Target, the PTS EIIA type-2 domain of the multiphosphoryl transfer protein from Xanthomonas campestris pv. campestris: APVTPDLVRLRATARDKDDAIAQAAQLLVAAGCVAPGYDASMRRREGLANTFLGHGLAIPHGVGEDRHLVRRDGIAVLQLPEGVEWNPGQTTRLVVGIAAQSDTHITLLRRLTRLIQDPAQLEALFTTDDPAVIVAALTGD

Starting antibody Fv, numbered sequentially along each chain: VH: QITLKESGPTLVKPTQTLTLTCTFSGFSFPLYVIKISWIRQPPGKALEWLALINSDDNKSNNPSLKSRLTVTKDTSKNQVVLTMTNMDPVDTATYYCARSDVFISFGYWGQGTLVTVSS VL: DIQMTQSPSSLSTSVGDRVTITCRASQGEYGPRAWYQQKPGKAPKLLIYEASSLLSGVASRFSGSGSGTDFTFTISSLQPEDVATYFCQQDQKDPYTFGQGTKLEIK

The structures and effects described here are all model predictions, untested by experiment.

## Variant 1

Heavy-chain D56L with light-chain D94L is predicted to destabilize the complex greatly. Neither aspartate, in CDR-H2 and CDR-L3 respectively, has a steady target contact, and the variant cannot be placed reliably, so contacts do not explain the loss. The starting design remains the template.

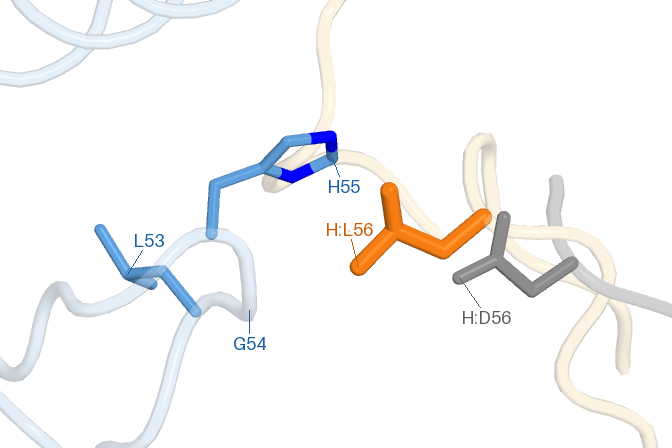
Heavy-chain D56L (old side chain gray, new orange) with target L53, G54 and H55 (blue). Here and below, any dashes link polar atoms that lie close in one sampled model; the text counts only contacts that most of the models share.

## Variant 2

Pairing heavy-chain F103L with light-chain E50T is predicted to be very harmful. In the template, CDR-H3 F103 nestles among target I59, H61, I98, H105 and L109, while CDR-L2 E50 hydrogen-bonds to target H61 and forms a salt bridge with target R67. No clear binding mode remains, perhaps because leucine fills less space and threonine lacks the charge.

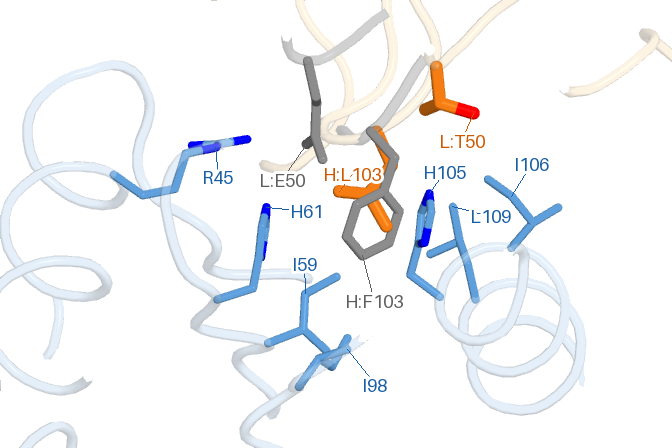
Heavy-chain F103L and light-chain E50T, with target residues including I59, H61 and H105.

## Variant 3

Heavy-chain F103E plus light-chain S53W is predicted to destabilize the complex severely. The new arrangement is uncertain, but glutamate would put a charge into the largely nonpolar site of the phenyl ring. In CDR-L2, bulky tryptophan replaces a serine that hydrogen-bonds to target R67. Either could be responsible.

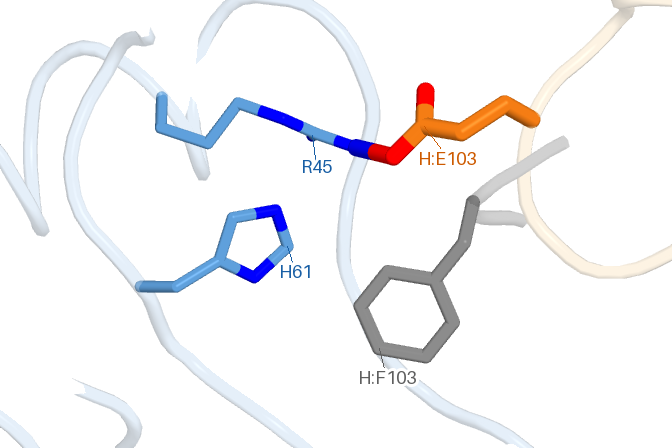
Heavy-chain F103E with target R45 and H61, the old binder overlaid on the new pose.

## Variant 4

Heavy-chain P30I and Y32G, both in CDR-H1, are predicted to stabilize the complex. The proline only grazes target T113 and Q117, whereas isoleucine rests against both and I116, and its backbone hydrogen-bonds to target H55. The tyrosine only brushes target F52 and L53, whereas glycine makes a backbone-to-backbone hydrogen bond with L53. Heavy-chain L31 also gains contact with target L53, while heavy-chain V33 loses target L109.

Removing a rigid proline and a bulky ring may let the loop settle closer, though their contributions cannot be separated. This variant becomes the template.

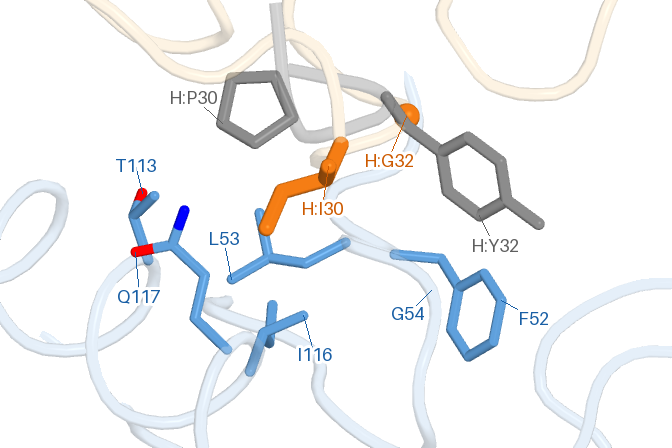
Heavy-chain P30I and Y32G, with target residues including L53, T113, I116 and Q117.

## Variant 5

In CDR-H3, heavy-chain D101I with V102N is predicted to be very harmful. The aspartate lies against target L109, and the valine touches target T51 and I59 while its backbone hydrogen-bonds to target R45. The variant has no dependable placement. Polar asparagine may suit the valine's site poorly, or the aspartate may help shape the loop.

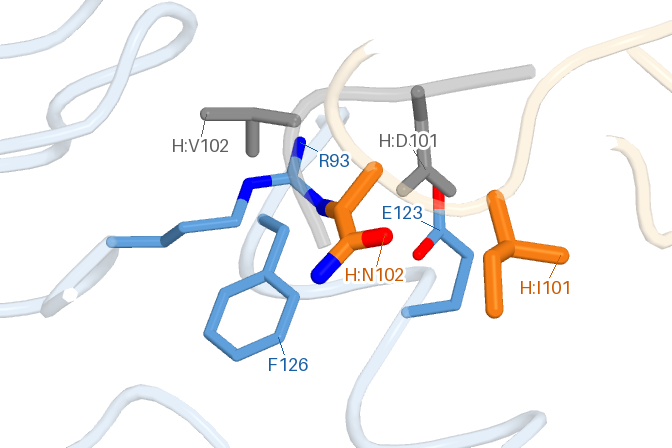
Heavy-chain D101I and V102N with target R93, E123 and F126, the old binder overlaid on the new pose.

## Variant 6

Heavy-chain V102H and F103N are predicted to destabilize the complex greatly. Both original side chains are hydrophobic and meet the target around I59. Their more polar replacements probably cover this patch poorly, although the modelled structure is too uncertain to confirm it.

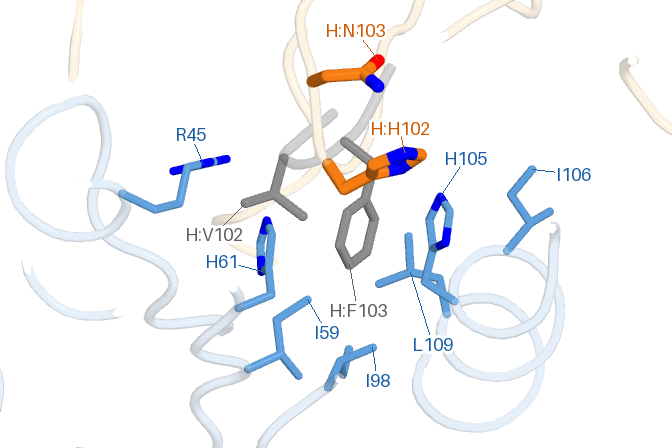
Heavy-chain V102H and F103N, with target residues including R45, I59 and H61.

## Variant 7

Heavy-chain S55G with D56L is predicted to be slightly helpful. In CDR-H2, position 55 has no steady contact before or after, while the new leucine skims target L53, G54 and H55. Heavy-chain V33 gains contact with target T51, and light-chain Y49 loses its hydrogen bond to target H105.

Glycine may give the leucine freedom to approach the target loop. D56L also appears in variant 1, so its effect may depend on the surrounding sequence. Both mutations enter the template.

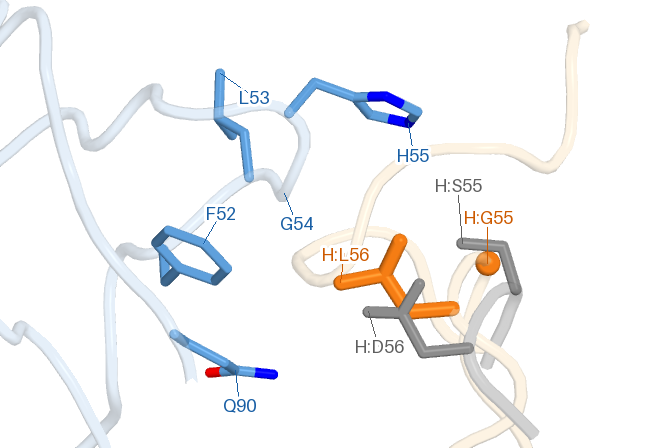
Heavy-chain S55G and D56L with target F52, L53, G54, H55 and Q90.

## Variant 8

Combining heavy-chain S105P with light-chain Q92A is predicted to be harmless, with no clear gain. Heavy-chain position 105 makes no steady contact either way, and in CDR-L3 alanine touches target L48 as glutamine does. Light-chain contacts with target G64 and E65 grow, perhaps offsetting heavy-chain losses at target H61, L109 and Q117. The template is unchanged.

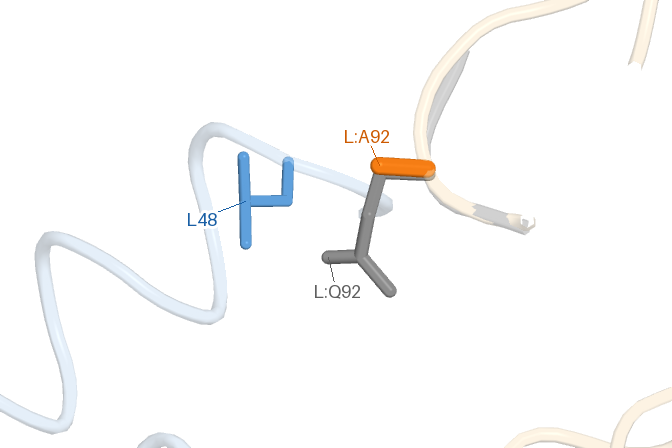
Light-chain Q92A with target L48.

## Variant 9

Heavy-chain S28P and D101T are predicted to leave stability about the same. In CDR-H1, proline trades serine's hydrogen bond to target Q117 for packing against target T113 and Q117, but heavy-chain I30 loses those same partners. Threonine keeps the contact with target L109, suggesting that it needs no charge, while heavy-chain V102 loses target H61. The pair is not adopted.

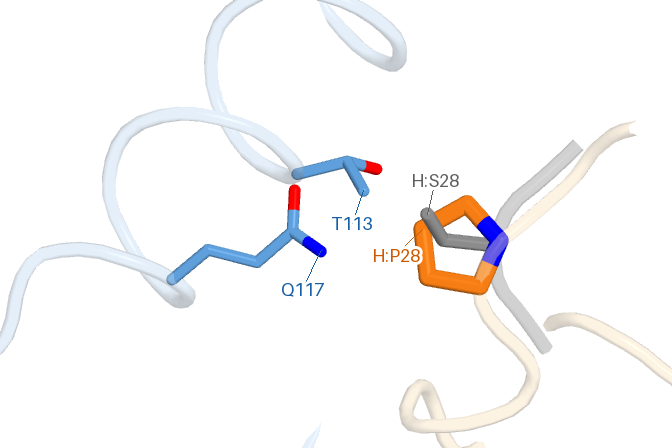
Heavy-chain S28P with target T113 and Q117.

## Variant 10

Heavy-chain I30V with light-chain R33Y is predicted to be harmful. Isoleucine sits firmly against target T113, I116 and Q117, whereas the shorter valine makes only glancing contacts. In CDR-L1, tyrosine replaces the salt bridge to target E65 with a hydrogen bond and packing.

Light-chain Q92 also loses target L48. New contacts from heavy-chain I104 to target H105 and light-chain G68 to target E65 apparently do not compensate.

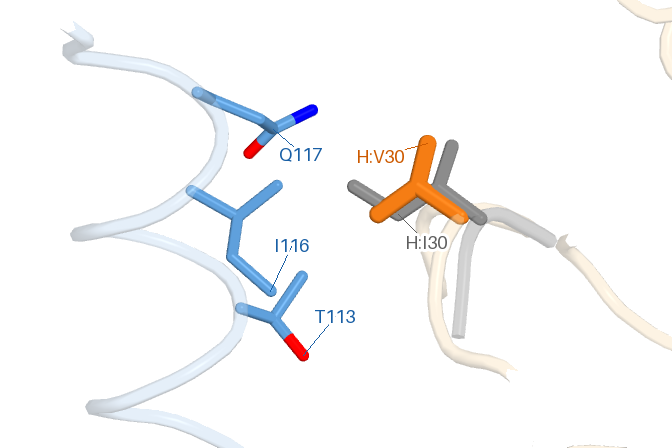
Heavy-chain I30V with target T113, I116 and Q117.

## Variant 11

Together, heavy-chain I30Q and V102W are predicted to destabilize the complex severely. No convincing binding geometry emerges. Glutamine puts a polar group where isoleucine meets the target helix at I116, and tryptophan may be too large for the valine's place beside target R45 and H61.

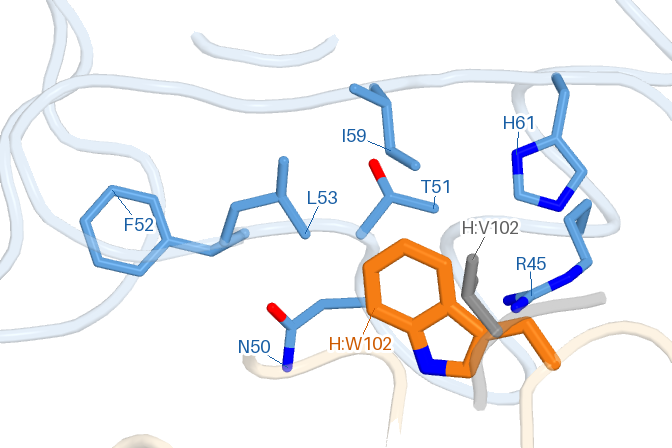
Heavy-chain V102W, with target residues including R45, T51, I59 and H61.

## Variant 12

Heavy-chain V102Y plus F103T is predicted to be very harmful. The antibody's position becomes uncertain. Tyrosine may crowd the backbone hydrogen bond to target R45, while threonine probably cannot span target I59, H61 and H105 as phenylalanine does.

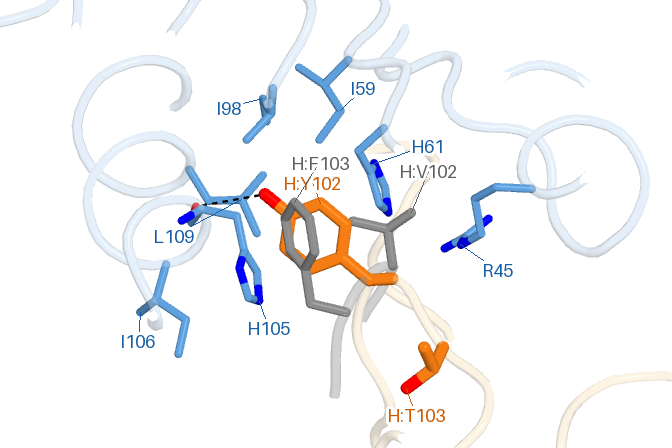
Heavy-chain V102Y and F103T, with target residues including R45, I59, H61 and H105.

## Variant 13

Heavy-chain S28P with light-chain Q92A is predicted to stabilize the complex. Proline gives up the hydrogen bond to target Q117 and leans on target T113, while alanine keeps the contact with target L48. The losses elsewhere seen in variants 8 and 9 do not recur.

Proline may stiffen CDR-H1, and a methyl group may suit the target leucine better than an amide. Each mutation gives no net gain with its earlier partner, so neither earns the credit alone. Both join the template.

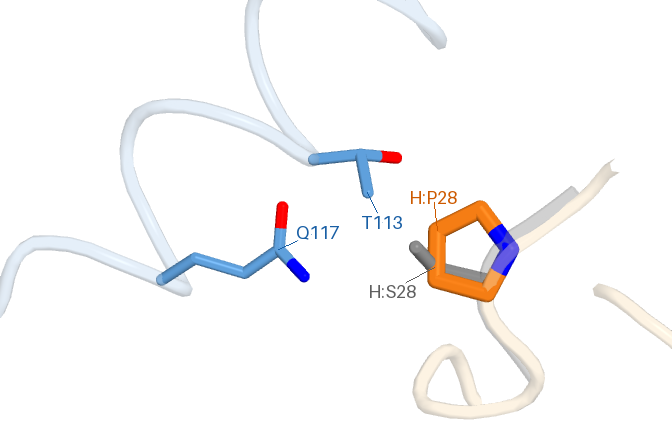
Heavy-chain S28P with target T113 and Q117.

## Variant 14

Light-chain P32D and D94L are predicted to be harmless but of no clear benefit. Where the CDR-L1 proline has no steady contact, aspartate forms a salt bridge with target R45 and a hydrogen bond to the backbone of target G64. Light-chain position 94 still has no steady partner.

Light-chain Y30 shifts from target L48 to R44 and E65, and the light-chain G31 backbone hydrogen-bonds to target E65. The cost of stripping water from polar groups may cancel these gains. The template stays as it is.

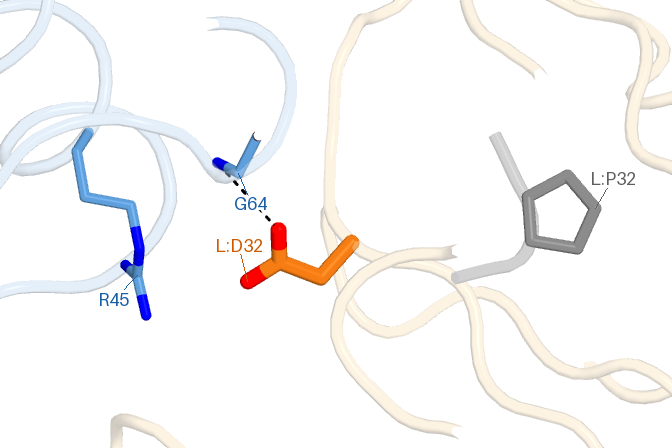
Light-chain P32D with target R45 and G64, the old binder overlaid on the new pose.

## The resulting design

The best design is variant 13: VH: QITLKESGPTLVKPTQTLTLTCTFSGFPFILGVIKISWIRQPPGKALEWLALINGLDNKSNNPSLKSRLTVTKDTSKNQVVLTMTNMDPVDTATYYCARSDVFISFGYWGQGTLVTVSS VL: DIQMTQSPSSLSTSVGDRVTITCRASQGEYGPRAWYQQKPGKAPKLLIYEASSLLSGVASRFSGSGSGTDFTFTISSLQPEDVATYFCQQDAKDPYTFGQGTKLEIK

It carries heavy-chain S28P, P30I, Y32G, S55G and D56L, and light-chain Q92A. Its complex is predicted to be far more stable than the starting one, with moderate confidence in the modelled interface.

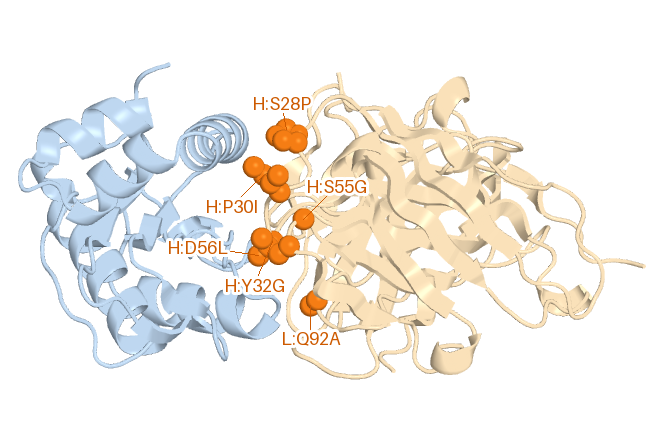
The whole final complex, with the target pale blue, the binder pale orange and side chains that differ from the start as orange spheres.

## What this target wants

The predictions favor a hydrophobic CDR-H3 tip: compact heavy-chain V102, its backbone bonded to target R45, and aromatic F103 against target I59, H61, I98, H105 and L109. They also favor nonpolar heavy-chain P28 and I30 against the target helix around T113, and heavy-chain G32 bonded to the backbone of target L53. Heavy-chain G55 and L56 together add a little.

On the light chain, the favored residues are R33 opposite target E65, E50 and small hydrogen-bonding serines 52 and 53 around target R67, and A92 against target L48.

The predictions argue against polar or bulky residues at heavy-chain 102, losing the ring at heavy-chain 103, shorter or polar residues at heavy-chain 30, and removing the light-chain salt bridges. Every variant carries two mutations, so these preferences for single positions remain inferences.